# Substitutions in a nanobody against flavodoxin

The target is a flavodoxin, a small electron-transfer protein, from Coriobacteriia.

Target sequence: MKTLVAYFSHAGQNHVNGQIVELEHGNAEVLAGFAAKACGGDLFHIERAQLYPADYRECVKESVAELKSKARPELAADRDVSGYDRVIVVFPNWCGTMPMPVYTFLEGHDFAGKEVWPLCTHEGSGLGQIESHFAAACPGATIHAGLAIKGSEAPASADAVAAWLA

Starting nanobody: EVQLVESGGGVVQPGGSLRLSCAASGFGDGVYDSYWYRQAAGIERELIARISYLGDTEYVDSVKGRFTISRDNSENTMYLQMNSLRAEDTGLYYCAKPEYVDLDFPGPKIWGQGTLVTVSS

This is the structural model for those sequences.
């Protein structure tokens, strides 16, 4: 089985355990590293062509505006998924769904016949309806049961990620 | 100053219907999940319905198929349509929302005062 680990992560100011903290590596990036190590998958960074603002409140404003307009922002790079049987998608829960760059990635490729495994970071919302959002964005894919990891727990979650992938 | 005000409670017979409203004021133009909870006497509040900004809905099993949560974005108003009411639906009904706009919603923080629903013959 060939696996791609595609991740979106926002380094810098993040809301963690009720406080805004500066992260050298976003929590989703940390989990993507654990996933790639556990399964031998290739990493791909889903990144908007222009980075989100470093200031937390400006990032929130811009992200909310993207959600309201149903934006599909341009990505900095692309990755062909046709050679992979499984795609693990790692991302923070933003506004009850995936960040808009993740939608750009998902809608820009054909996932029919593939397994898609959602791995999300959150501050309290868990997965919510994210599995159904993936099913809608990836017609014909098998959406695996997702894993939700609280952001503050991400650095300590290597075993949980490995167990989920087993 | 944020505020939620419920209305529409009352006394109905079993099998009847009620429509509850929740008017929100003072909330910013943001992305909010919205919730209905109920509280029967001597029991903790329970979540019965949720609607996300995207329109995704979730219901507790005991009300699924009978209750519908909805909202009117232009009026900052949320509704709970309750059909086929039963005696066990009696209780104080609360709407709730998060306190502020954030990328992740940790759950309800702002509550209304509640509206009483009594289902009796």
């Amino acid at each position: 089985m060939k696996t791609l680990v595609a991740y979106f992560s926002h380094a810098g100011q993040n809301h963690v355990n009720g406080q805004i903290v500066e992260l050298e590596h976003g929590n989703a990036e940390v989990l993507a590293g654990f996933a790639a190590k556990a399964c031998g998958g290739d990493l791909f960074h889903i990144e908007r062509a222009q980075l989100y603002p470093a200031d937390y409140r400006e990032c929130v404003k811009e992200s909310v505006a993207e959600l309201k307009s149903k934006a599909r922002p341009e990505l900095a790079a692309d990755r062909d998924v046709s050679g992979y049987d499984r795609v693990i998608v790692v991302f923070p829960n933003w506004c009850g769904t995936m960040p808009m760059p993740v939608y750009t990635f998902l809608e820009g490729h054909d996932f029919a016949g593939k397994e898609v495994w959602p791995l999300c970071t959150h501050e309290g919302s868990g997965l919510g309806q994210i599995e159904s959002h993936f099913a809608a964005a990836c017609p014909g894919a098998t959406i695996h049961a997702g894993l939700a990891i609280k952001g503050s727990e991400a650095p300590a979650s290597a075993d949980a990620v490995a167990a989920w992938l087993a | 100053e944020v505020q939620l005000v419920e209305s529409g409670g009352g006394v109905v017979q079993p099998g009847g219907s009620l429509r509850l409203s929740c008017a929100a004021s003072g909330f910013g133009d943001g992305v909010y999940d919205s919730y209905w909870y109920r509280q029967a006497a001597g029991i903790e509040r329970e979540l019965i319905a949720r609607i996300s900004y995207l329109g995704d809905t979730e219901y507790v099993d005991s009300v699924k198929g009978r209750f519908t949560i909805s909202r009117d974005n232009s009026e900052n108003t949320m509704y709970l349509q309750m059909n086929s009411l039963r005696a066990e639906d009696t209780g104080l009904y609360y709407c709730a929302k998060p306190e502020y706009v954030d990328l992740d919603f940790p759950g309800p923080k702002i509550w209304g005062q509640g509206t009483l629903v009594t289902v009796s013959s």

The target site combines helix residues, including Tyr56, Val60, Leu67, Lys68, Gln129 and His133, with strand residue His15 and the loops around Trp94 and Glu123. Numbering is sequential along each chain, not by an antibody scheme.

Every structure and effect on binding here comes from computation rather than experiment. Each round modifies the reference, meaning the best design so far.

## Round 1: D29S and L103D

Problem: The binder's Asp29, in CDR1, forms a salt bridge with target Lys68. Its Leu103, in CDR3, rests against target Tyr56, Val60 and Trp94. Do D29S and L103D hurt binding?

Solution: Yes, predicted binding suffers greatly, and the reference stays. No reliable pose emerges. Placing a charge among hydrophobic side chains is probably costly, though losing the salt bridge may contribute.

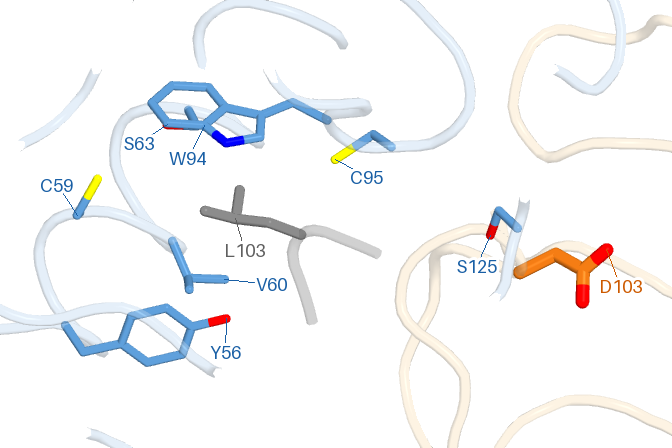
L103D is overlaid on the earlier pose near target Tyr56, Val60 and Trp94, with the old side chain gray, the new one orange and target residues blue. Dashes in these pictures mark polar contacts in a single prediction; the discussion ignores those that don't recur across predictions.

## Round 2: D102S and F105Y

Problem: In CDR3, Asp102 hydrogen-bonds to target His15 and Tyr56, and the backbone of Phe105 to target Ser125. With D102S and F105Y, is binding tightened or loosened?

Solution: Loosened, according to the prediction, so neither is kept. The binder's placement is uncertain, leaving the cause open between lost carboxylate bonds and added bulk at 105.

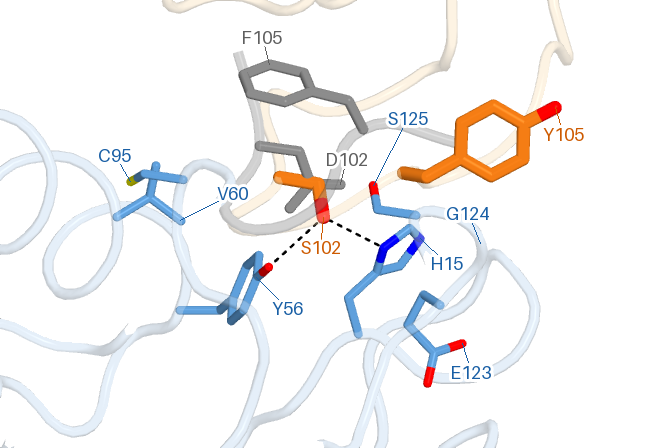
D102S and F105Y appear with target His15, Tyr56 and Ser125.

## Round 3: R50L and E58Y

Problem: In CDR2, Arg50 has no stable target contact, while Glu58 hydrogen-bonds to target Gln129. After R50L and E58Y, does the binder attach better?

Solution: No, it is predicted to attach less well, and both are dropped. With no dependable pose, the reason is a guess: the Gln129 bond may be lost, or Arg50 may support the binder's own structure.

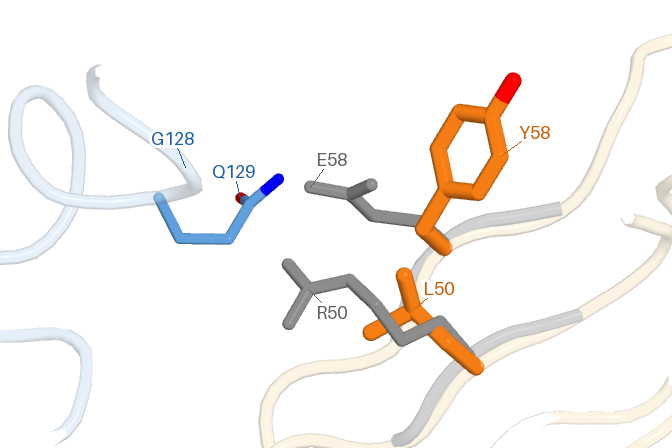
E58Y and R50L are overlaid on the earlier pose beside target Gly128 and Gln129.

## Round 4: D56L and D104Q

Problem: Binder Asp56 lies against target Gln129 and hydrogen-bonds to His133. Binder Asp104 bonds to target Ser125 and the backbone of Glu123 and Gly124. What would you expect D56L and D104Q to do to binding strength?

Solution: The model says they weaken it sharply, so the reference stands. No trustworthy pose results. Leucine's side chain cannot hydrogen-bond, and glutamine may be too long for the target loop; either could be responsible.

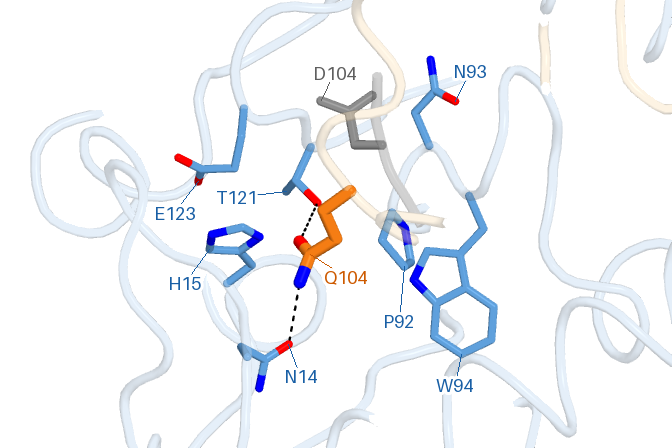
D104Q is shown near target His15, Asn93, Trp94 and Glu123.

## Round 5: Y53D

Problem: Tyr53, in CDR2, leans on target Leu67 and Lys68. If the Y53D variant were built, would it beat the reference?

Solution: Probably not; it is predicted to fall short and is discarded. Although no clear pose emerges, this lone substitution suggests that covering Leu67 and the hydrocarbon stem of Lys68 matters more than offering the lysine an opposite charge.

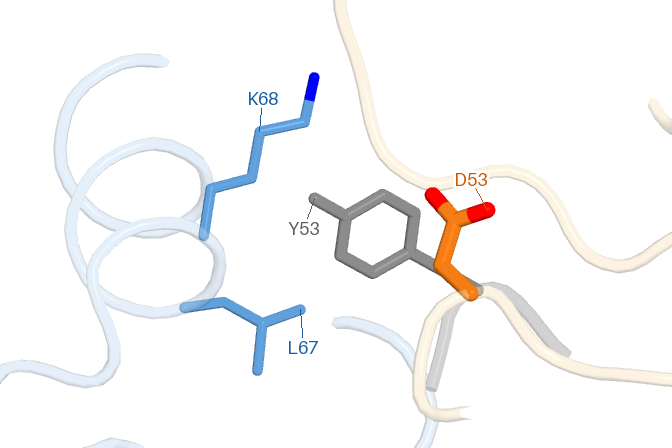
Y53D is shown beside target Leu67 and Lys68.

## Round 6: G30L, Y53H, V101I and L103S

Problem: Binder Gly30 grazes target Lys68, and binder Val101 grazes Val60 and Val64. The binder's Tyr53 and Leu103 cover the patches around target Leu67 and Trp94, respectively. Do G30L, Y53H, V101I and L103S hurt binding?

Solution: Yes, modelled binding suffers badly, and none is kept. There is no convincing pose. A polar residue at 103 is again a suspect, but four simultaneous substitutions prevent assigning blame.

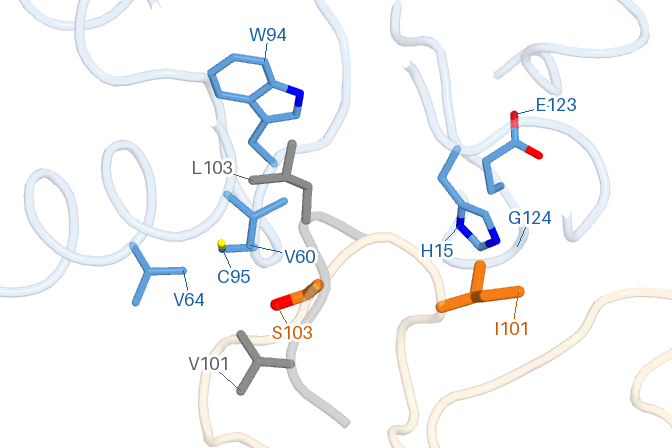
L103S and V101I appear with target Val60, Val64, Trp94 and Cys95.

## Round 7: P98Q and D102T

Problem: In CDR3, Pro98 makes no lasting target contact, while Asp102 hydrogen-bonds to target His15 and Tyr56. With P98Q and D102T, is binding tightened or loosened?

Solution: Tightened, by the look of the model, and this becomes the reference. Gln98 makes no lasting contact either, and Thr102 only brushes target His15, Tyr56 and Val60. Binder Tyr100 now meets target Cys95, and the Leu103 backbone bonds to target Tyr56. Binder Asp104 trades its earlier hydrogen bonds for one from its backbone to target Ser125. CDR3 seems to resettle, through either substitution or both.

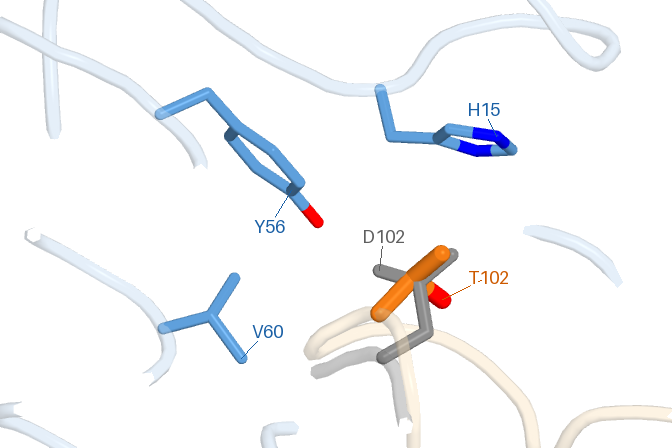
D102T is shown with target His15, Tyr56 and Val60.

## Round 8: S52T

Problem: Ser52, in CDR2, has no consistent contact with the target. After S52T, does the binder attach better?

Solution: No, predicted attachment is about as before, so serine stays. Threonine also finds no steady partner, which probably explains why its extra methyl group matters little.

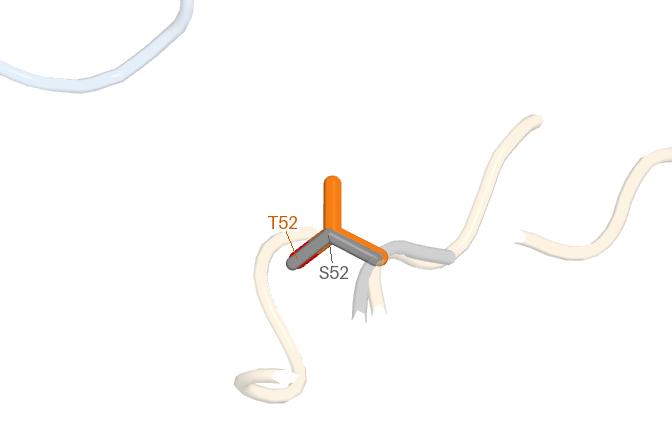
S52T is shown with no target residue close enough to draw.

## Round 9: D104F

Problem: Binder Asp104 sits against target Glu123, with its backbone bonded to Ser125. What would you expect D104F to do to binding strength, if anything?

Solution: It is expected to weaken it, and aspartate stays. Phenylalanine contacts target Pro92, Trp94, His122 and Glu123, but the Ser125 bond disappears. Added packing apparently cannot replace a small polar residue's fit to this loop.

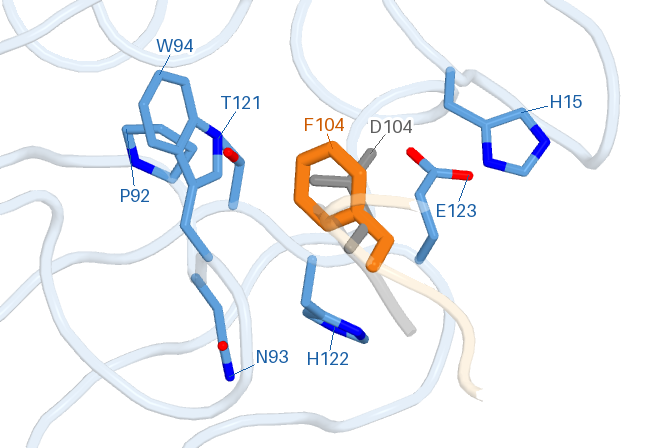
D104F appears among target Pro92, Trp94, His122 and Glu123.

## Round 10: D29E and L54E

Problem: Binder Asp29 holds target Lys68 through a salt bridge and a backbone hydrogen bond, and binder Leu54 rests on target Thr97. Would a variant with D29E and L54E beat the reference?

Solution: Probably not; it falls far short in the prediction and is set aside. No reliable pose is found. Replacing leucine's nonpolar contact with a partly buried charge is a plausible cause, though the longer acid at 29 may also cost something.

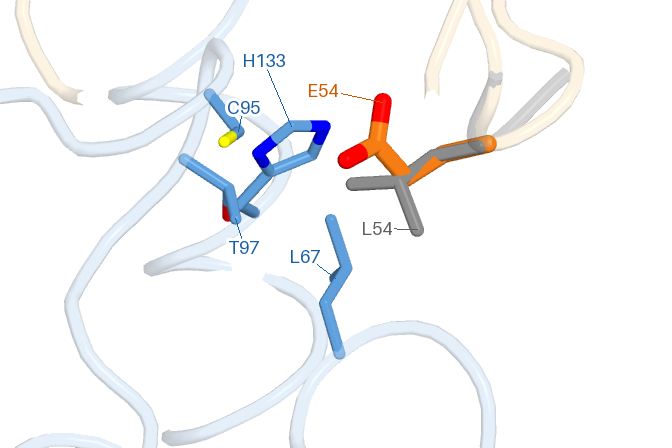
L54E is shown near target Leu67, Cys95, Thr97 and His133.

## Round 11: S34M, Y53W, G55E and P106L

Problem: Binder Tyr53 lies against target Leu67 and Lys68, while the binder's Ser34, Gly55 and Pro106 lack stable target contacts. Do S34M, Y53W, G55E and P106L hurt binding?

Solution: No, they are predicted to help, and all four enter the reference. Trp53 keeps the same partners, and the other three still have none. Binder Asp29 loses its salt bridge, while Asp104 exchanges its bond to target Ser125 for one to the Glu123 backbone. Tryptophan's broader ring may cover the helix better, but its effect cannot be separated from possible loop reshaping by the others.

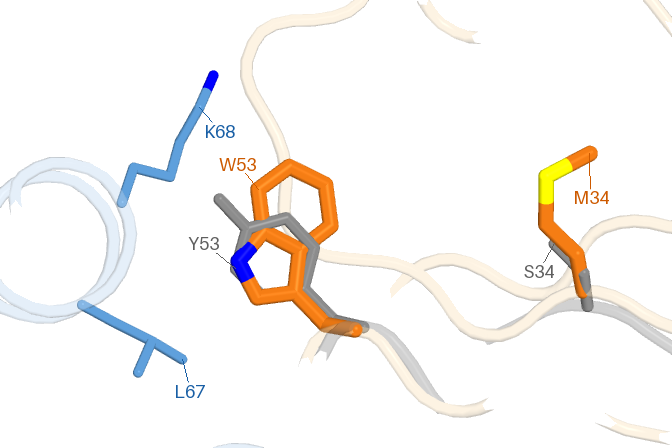
Y53W and S34M appear with target Leu67 and Lys68.

## Round 12: F105G

Problem: Binder Phe105 makes only glancing contact with target His15. With F105G, is binding tightened or loosened?

Solution: Tightened, as computed, and the variant becomes the reference. Gly105 has no steady target contact, so direct interactions do not explain the gain. Less bulk or more backbone freedom may let its neighbors Leu103 and Asp104 seat better.

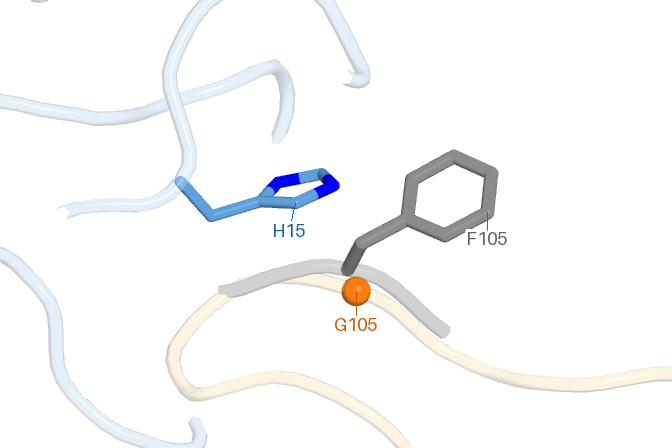
F105G is shown beside target His15.

## Round 13: W53F, E55G, T102S and L106P

Problem: Binder Trp53 covers target Leu67 and Lys68, and binder Thr102 now rests against His15 and Tyr56. The binder's Glu55 and Leu106 have no regular target partners. After W53F, E55G, T102S and L106P, does it attach better?

Solution: No, it is predicted to attach far less well, and the reference holds. Phe53 keeps only Lys68, Ser102 adds a hydrogen bond to His15, Pro106 skims target Ser125, and Gly55 has no partner. Binder Leu103 gains target Ser63 but loses its packing against Tyr56. Binder Asp104 loses target Asn93 and His122 and sits near the like charge of Glu123. Poorer packing and repulsion could both contribute, with no single substitution isolated.

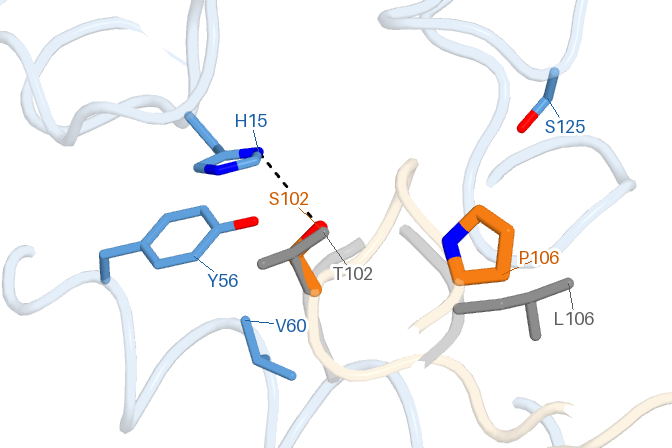
T102S and L106P appear with target His15, Tyr56, Val60 and Ser125.

## Round 14: D29R and D56E

Problem: The backbone of binder Asp29 bonds to target Lys68, while binder Asp56 contacts target Gln129 and bonds to His133. What would you expect D29R and D56E to do to binding?

Solution: They weaken it greatly in the model, and both are rejected. The new residues keep those contacts, but binder Trp53 shifts from target Lys68 to Cys95. The binder's Val31 and Leu103 lose packing against target Leu67 and Tyr56, respectively. Arginine's positive charge near Lys68, or glutamate's extra length, may nudge the binder out of place.

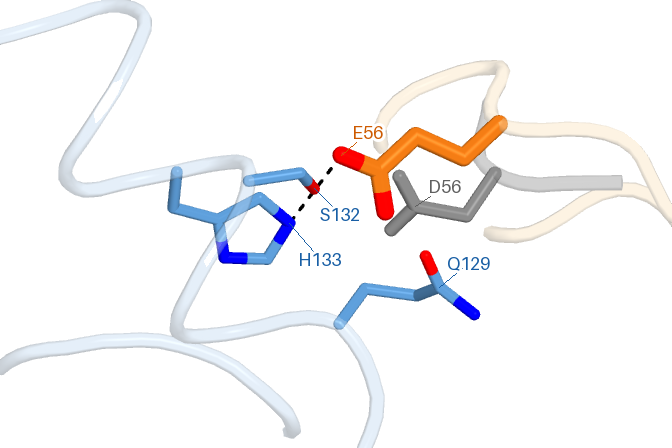
D56E is shown with target Gln129, Ser132 and His133.

## Round 15: D29E and Y100M

Problem: Binder Asp29 bonds through its backbone to target Lys68, and binder Tyr100 touches target Cys95. If built, would a variant with D29E and Y100M beat the reference?

Solution: Probably not; its computed binding falls short, and neither is adopted. Glu29 and Met100 keep the same partners, so the contacts leave the loss unexplained.

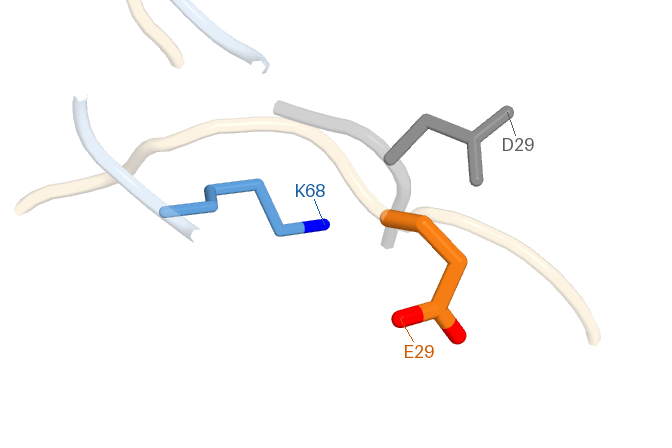
D29E is shown beside target Lys68.

## The resulting design

The best design is the reference from round 12, predicted to bind far better than the start. It carries S34M, Y53W, G55E, P98Q, D102T, F105G and P106L, and its interface is modelled with confidence.

Final sequence: EVQLVESGGGVVQPGGSLRLSCAASGFGDGVYDMYWYRQAAGIERELIARISWLEDTEYVDSVKGRFTISRDNSENTMYLQMNSLRAEDTGLYYCAKQEYVTLDGLGPKIWGQGTLVTVSS

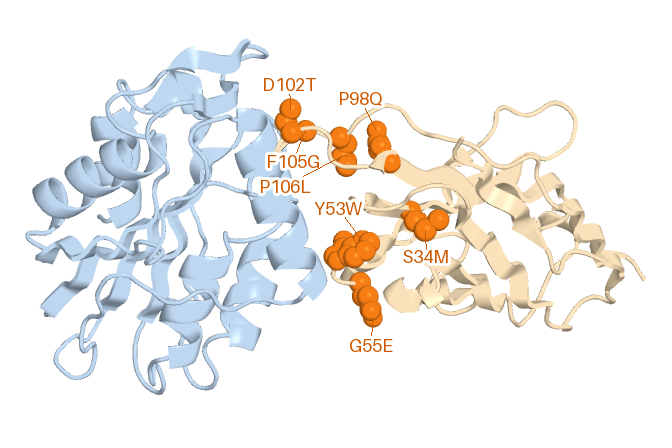
The whole final complex shows the target in pale blue and the binder in pale orange, with side chains that differ from the start as orange spheres.

## What this target wants

The predictions favor hydrophobic contacts flanked by short polar side chains. In CDR3, that means leucine at 103 against target Tyr56, Val60 and Trp94, and aspartate at 104 bonding to the target's Glu123–Ser125 loop. Alongside them, binder Thr102 meets target His15 and Tyr56, binder Tyr100 meets Cys95, and glycine is preferred to phenylalanine at 105.

In CDR2, they favor a large aromatic at 53 over target Leu67 and Lys68, leucine at 54 against Thr97, and aspartate at 56 bonding to His133. CDR1 retains Asp29 beside target Lys68 and the untested Val31 against the same helix.

Single substitutions argue against aspartate at 53 and phenylalanine at 104. Less directly, combined substitutions warn against polar residues at 103, charge at 54, and replacing the aspartates at 29 and 56.